# Fitting a minibinder to a CENP-V/GFA domain

The surface this binder covers is a stretch of beta strands bordered by loops. One loop offers a phenylalanine and a tryptophan, a proline lies nearby, and several lysines and aspartates add charge. The target is a CENP-V/GFA domain-containing protein from Gammaproteobacteria, and the binder is a helical design of 82 residues.

Target sequence: MHKGSCLCGAVSFRLRTEPKAVSNCHCRMCQKQHGAAFATYASLPKADLEYVSGQEQLTSYYSSEGVVRKFCSICGSNIEWSGSKKFPDWVSIAVASLDTRFDPKSVKDIHLESRACWLQKNEGQVGSDYT

Starting binder: GRHLSARQIRRLSRRELMEVLRELLEELAREGPPSSGAYAMMKQIIEDALEDLRQAEAGRLSPAEARAADAEAYRILISTMN

Co-folded model of the target and the binder:
Amino acid sequence: MHKGSCLCGAVSFRLRTEPKAVSNCHCRMCQKQHGAAFATYASLPKADLEYVSGQEQLTSYYSSEGVVRKFCSICGSNIEWSGSKKFPDWVSIAVASLDTRFDPKSVKDIHLESRACWLQKNEGQVGSDYT
Amino acid sequence: GRHLSARQIRRLSRRELMEVLRELLEELAREGPPSSGAYAMMKQIIEDALEDLRQAEAGRLSPAEARAADAEAYRILISTMN
Repeated sequence: MHKGSCLCGAVSFRLRTEPKAVSNCHCRMCQKQHGAAFATYASLPKADLEYVSGQEQLTSYYSSEGVVRKFCSICGSNIEWSGSKKFPDWVSIAVASLDTRFDPKSVKDIHLESRACWLQKNEGQVGSDYT
Repeated sequence: GRHLSARQIRRLSRRELMEVLRELLEELAREGPPSSGAYAMMKQIIEDALEDLRQAEAGRLSPAEARAADAEAYRILISTMN
């Protein structure tokens, strides 16, 4: 079971089961919506997502692909993504909104053809953030 | 594609689960390029479930793991084919 929330804490939720798939989406919509090189989503059956508080604070943005994106109206945190027209019983949760430790066994990159040009794959690069 | 009730899905054997999941993959391929995020999500979910069922069929999973693979496949179909 996982727990999550938006930045301001007004929206909180639980995942009753482990997500079925985890992906880094490099598409331009994810880049624009998140202000980031990609967005990481964890996908599960909609029935396994439970809002604990603040669901009414979510604003929906409906894209032309039948995709619904929901974010906190107070702080702007992106919470969920769904392709409700084609797969109405499935939902994806922004992994960065999880408050519990989440360490998936695999993460798949999708839409790499749109990958941000400033994001380089640096295999073997030694990080400097060990403290 | 076709719609199966939860009762119909729960009666499927492992081999039938695999066949229905393969049919879903073929349908996704026919409906458009895998560049759509929703299609990419479902393709990955189905491929992973199929691999787990293949491992169960090959006797490479414990009984508990094999039951979990079957249960996962049932859940995926119930959530997808309503």

The binder's helix 2 meets target K86 and F87, helix 3 lies across the strands and both aromatics, and helix 4 reaches target K20, P45, D48 and W90. Each trial makes one or two swaps in the binder and is compared with the running best. Nothing here is measured: structures and outcomes alike are a model's predictions.

## Trial 1: P34F + M41T

P34, in a binder loop, grazes target H111, while M41 in helix 3 rests on target S43 and W90. The pair ranks worse than the start, and the model cannot place the binder reliably. Threonine may be too short to replace methionine, though losing the rigid proline could also matter.

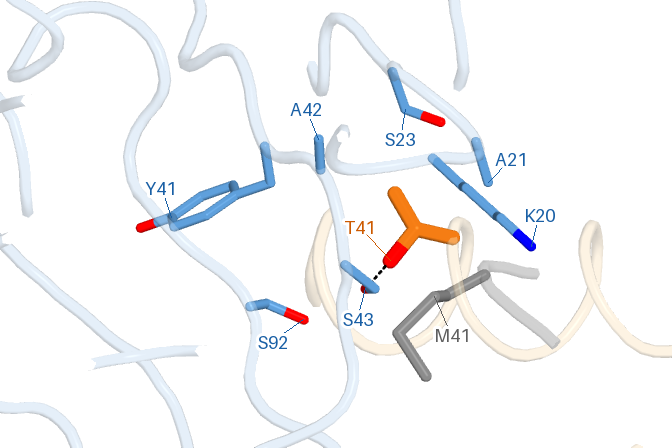
M41T near target S23, Y41 and S43, with the old side chain gray, the new one orange and target residues blue. Here and below, any dashes link polar atoms that lie close in one sampled model; the discussion ignores those that don't recur across predictions.

## Trial 2: T80G

T80 in helix 4 hydrogen-bonds to target W90. Glycine here is predicted to diminish binding, and the pose becomes uncertain. The swap removes the hydroxyl and probably loosens the end of the helix. The start remains the running best.

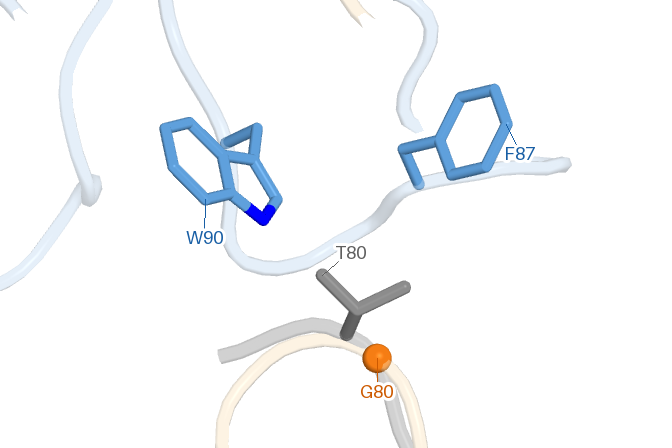
T80G beside target F87 and W90, with the variant laid onto the earlier design's pose.

## Trial 3: S79V

S79 in helix 4 touches target P45 and W90, with a backbone hydrogen bond to the latter. Valine ranks far better and joins the running best. It nestles against target P45, D89 and W90, while binder M41 gains target W81 and F87. A small hydrophobic group likely suits the space between proline and tryptophan better than a hydroxyl does.

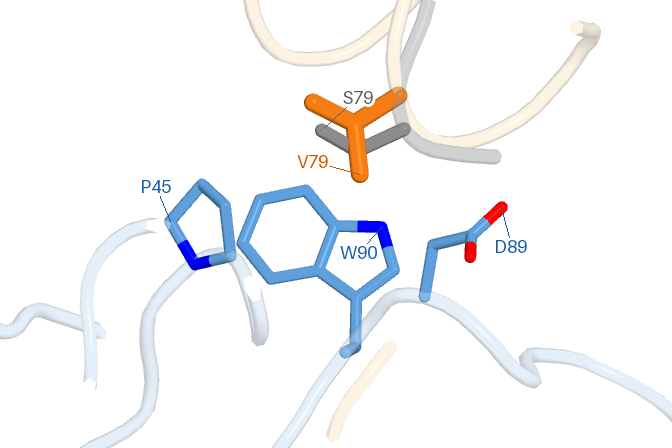
S79V among target P45, D89 and W90.

## Trial 4: E72Q + R75Y

Both helix 4 residues form salt bridges, E72 with target K20 and R75 with target D48. The variant ranks about the same and is not kept. Q72 still touches target K20, and Y75 lies against target K20 and P45 while hydrogen-bonding to target D48. These contacts may make up for the lost charge pairs.

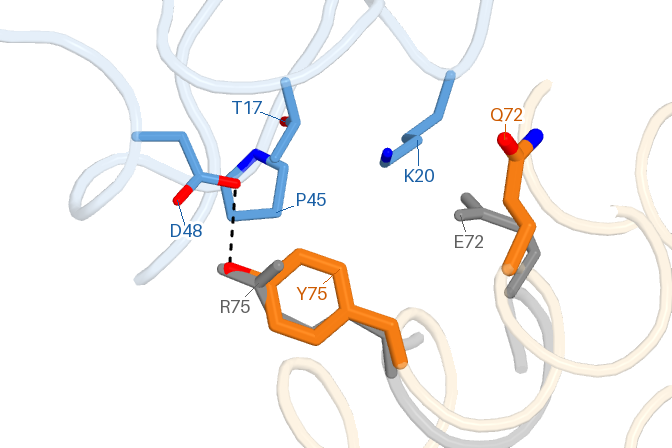
E72Q and R75Y with target T17, K20, P45 and D48.

## Trial 5: L28F + E31I

In helix 2, L28 leans on target F87 and E31 pairs with target K86. The result is inferior by the score. F28 keeps its partner, but I31 has no stable contact, and binder E72 lets go of target K20. Either the lost contacts or the bulkier ring could be responsible.

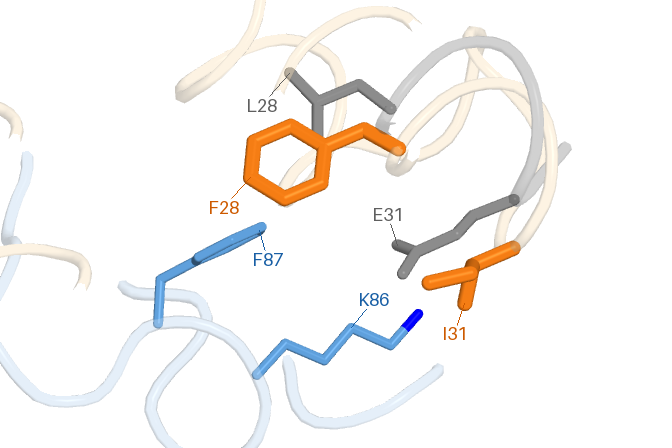
L28F and E31I facing target K86 and F87.

## Trial 6: E72D + V79P

E72 pairs with target K20, and V79 sits among target P45, D89 and W90. This variant ranks far worse. D72 preserves the salt bridge, but P79 only brushes target D89, and binder M41 and T80 both lose target W90. Proline plausibly distorts helix 4 and unsettles the surrounding packing.

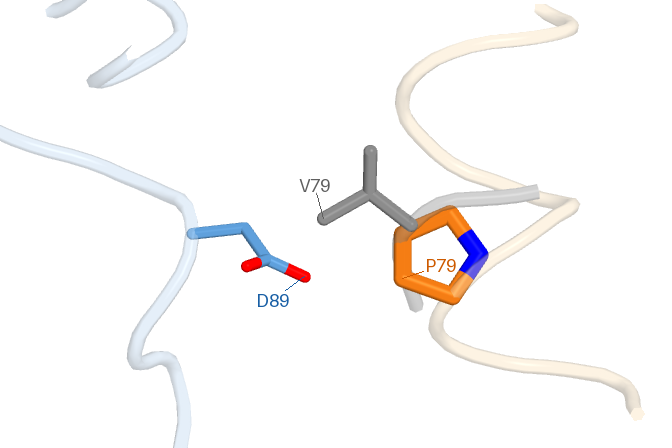
V79P near target D89, with the old binder laid onto the new pose.

## Trial 7: L28K + V79L

L28 contacts target F87, while V79 meets target P45, D89 and W90. By the model, the new design is less likely to bind. Both positions keep their partners and K28 adds target K86, which binder Y39 loses. The contacts offer no clear explanation, though leucine may fit less neatly than valine.

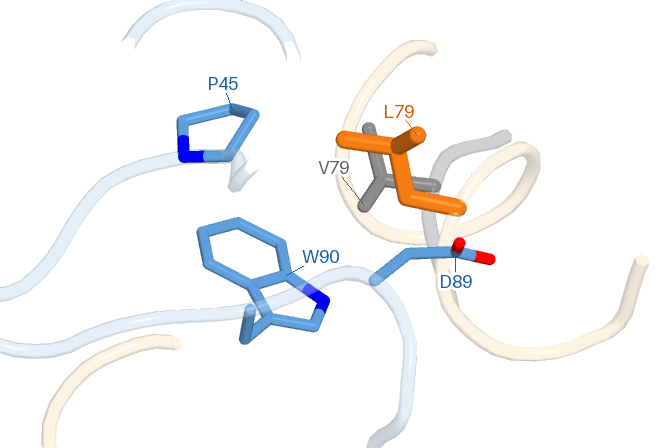
V79L against target P45, D89 and W90.

## Trial 8: I45L + E72K

I45 in helix 3 presses on target S43 and W90 in the running best, and E72 pairs with target K20. Predicted binding drops sharply, and no dependable pose emerges. Repulsion between the two lysines is a likely cause, although reshaping position 45 may contribute.

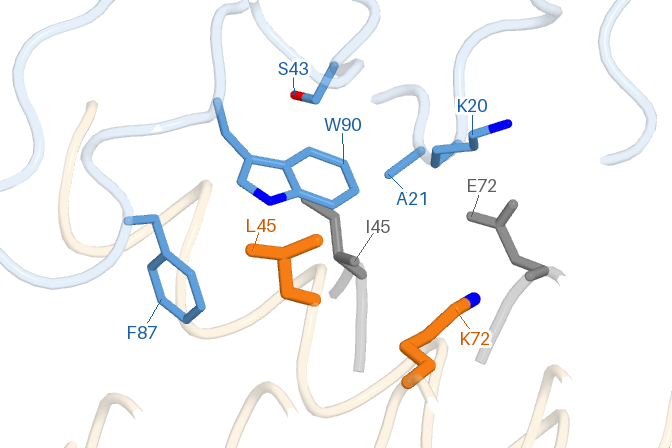
I45L and E72K with target K20, S43 and W90.

## Trial 9: E31D + I76V

E31 forms a salt bridge with target K86, and I76 in helix 4 touches target W90. The ranking hardly moves, so the running best stays. V76 still reaches the tryptophan, whereas D31 loses the lysine, suggesting that this salt bridge is dispensable.

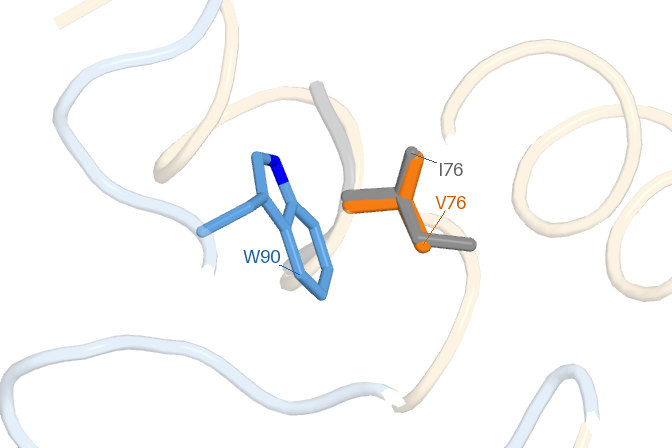
I76V next to target W90.

## Trial 10: G37H + D48L

In helix 3, G37 only skims target W81, and the binder's own D48 pairs with target K108. Together the swaps are predicted to boost binding, and both are carried forward. H37 reaches target C25, Y41, W81 and I110, while L48 trades the salt bridge for contact with target A21. Covering more surface probably helps, but the two contributions cannot be separated.

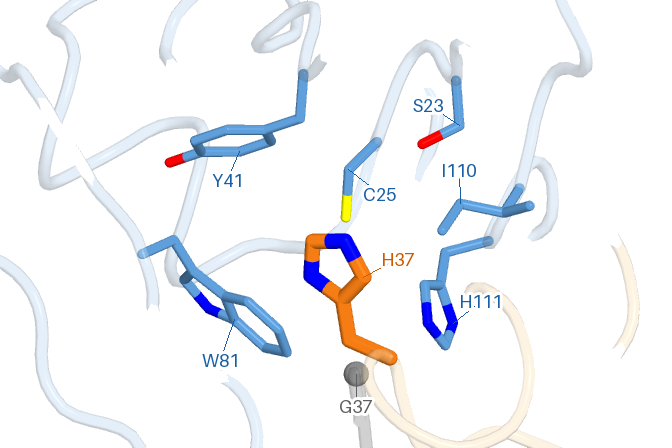
G37H among target C25, Y41, W81 and I110.

## Trial 11: G32E + E72N

G32 lies in a loop with no lasting target contact, and E72 still pairs with target K20. This design is superior by the score and becomes the running best. E32 finds no steady partner either, while N72 touches the lysine and hydrogen-bonds to it. A neutral partner seems sufficient there, but the contacts do not explain the gain.

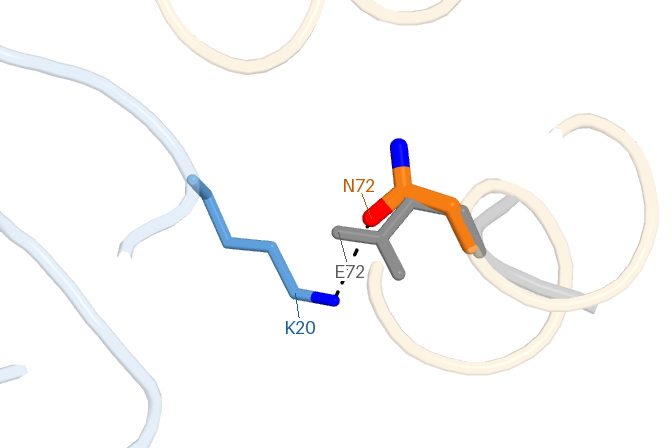
E72N beside target K20.

## Trial 12: L48E + R75D

L48 covers target A21, while R75 touches target P45 and pairs with target D48. The two acids rank worse. E48 makes only glancing contacts, and D75 leaves both partners for a salt bridge with target K20. That bridge apparently fails to repay the lost contacts.

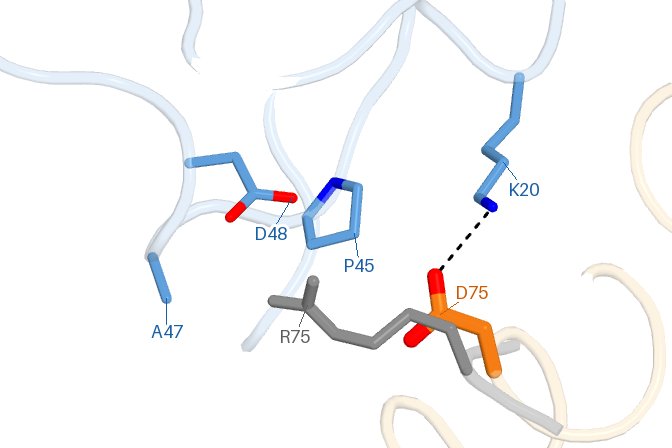
R75D with target K20, P45 and D48.

## Trial 13: L48P

Here L48, which rests on target A21, changes alone. The model finds the variant less likely to bind. P48 has no stable target contact, and farther along helix 3, binder A38 loses target W81 and binder Y39 loses target K86 and F87. Proline probably bends the helix.

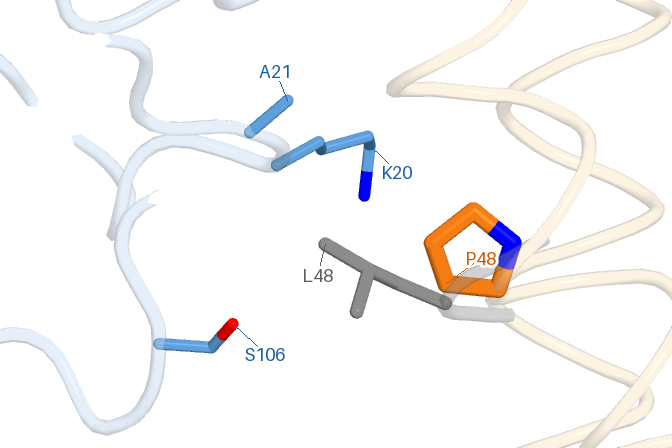
L48P near target K20, A21 and S106.

## Trial 14: E27D + R75P

E27 in helix 2 lightly touches target K86, and R75 engages target P45 and D48. The swaps are predicted to diminish binding. Neither new residue holds a target contact. Proline is the likelier culprit, since it removes more substantial contacts and may strain helix 4.

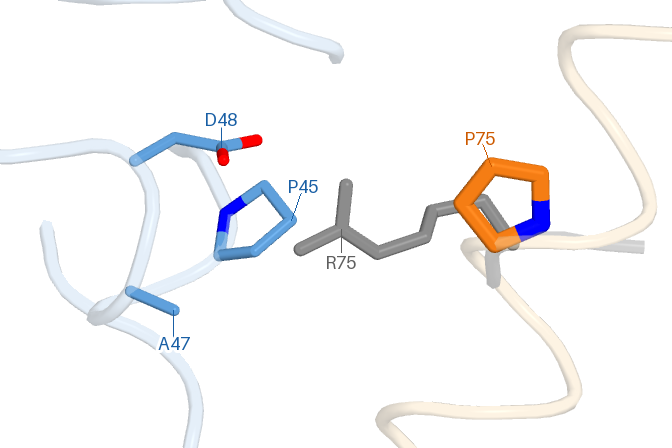
R75P opposite target P45, A47 and D48.

## Trial 15: R75D + V79S

Both residues touch target P45, with R75 also reaching target D48 and V79 reaching target D89 and W90. The combination ranks worse. D75 pairs with target K20 but sits near the like charge of target D48. S79 regains its backbone hydrogen bond to target W90, yet neither residue now covers target P45. Repulsion and lost packing may both count.

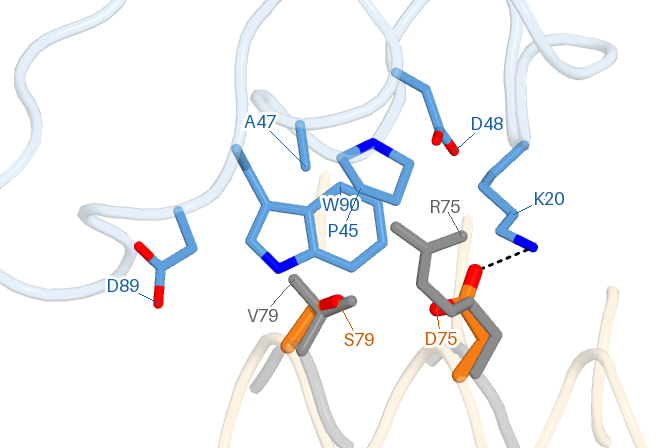
R75D and V79S with target K20, P45, D48 and W90.

## Trial 16: E31Q + V79S

E31 pairs with target K86, and V79 fits against target P45, D89 and W90. By the score, this variant is far inferior. Q31 hydrogen-bonds to the lysine, while S79 retains only the tryptophan. Since trial 9 tolerates losing the salt bridge and trial 3 isolates the benefit of valine, serine probably accounts for much of the drop.

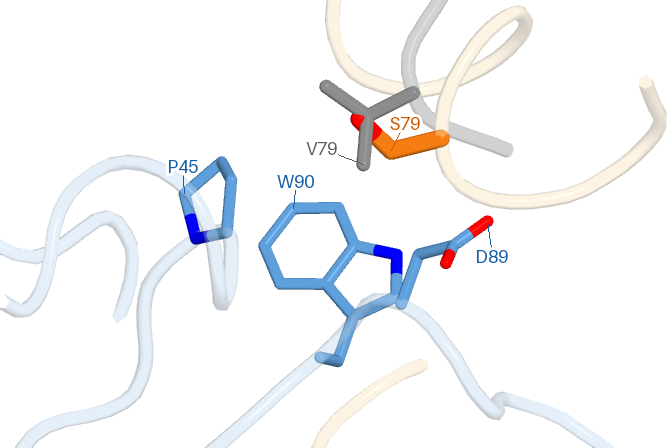
V79S beside target P45, D89 and W90.

## G32E + G37H + D48L + E72N + S79V

The overall best is the design from trial 11, which also carries the swaps from trials 3 and 10. It ranks far better than the start, and its interface is predicted with confidence.

Final binder: GRHLSARQIRRLSRRELMEVLRELLEELAREEPPSSHAYAMMKQIIELALEDLRQAEAGRLSPAEARAADANAYRILIVTMN

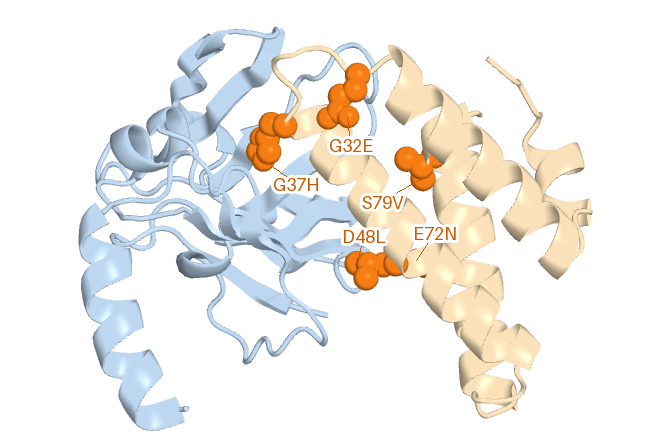
The final complex, with the target pale blue, the binder pale orange and side chains that differ from the start as orange spheres.

## What this target wants

The predictions favor hydrophobic cover for target F87 and W90, supplied by binder L28, A38, Y39, M41, M42, I45 and I76, along with a hydrogen bond from binder T80. The clearest preference is for compact, nonpolar valine over serine at binder position 79. Histidine at 37 and leucine at 48 are favored as a pair, extending helix 3's contacts over target W81 and A21.

The charged surroundings appear more forgiving. Binder position 72 can meet target K20 with an acid or a neutral amide, and position 75 seems to want a long side chain, such as arginine or tyrosine, that reaches both target P45 and D48.

The predictions argue against proline in the contacting helices and glycine at binder position 80. Threonine at 41, lysine at 72 and aspartate at 75 also look unfavorable, although each appears only alongside another swap.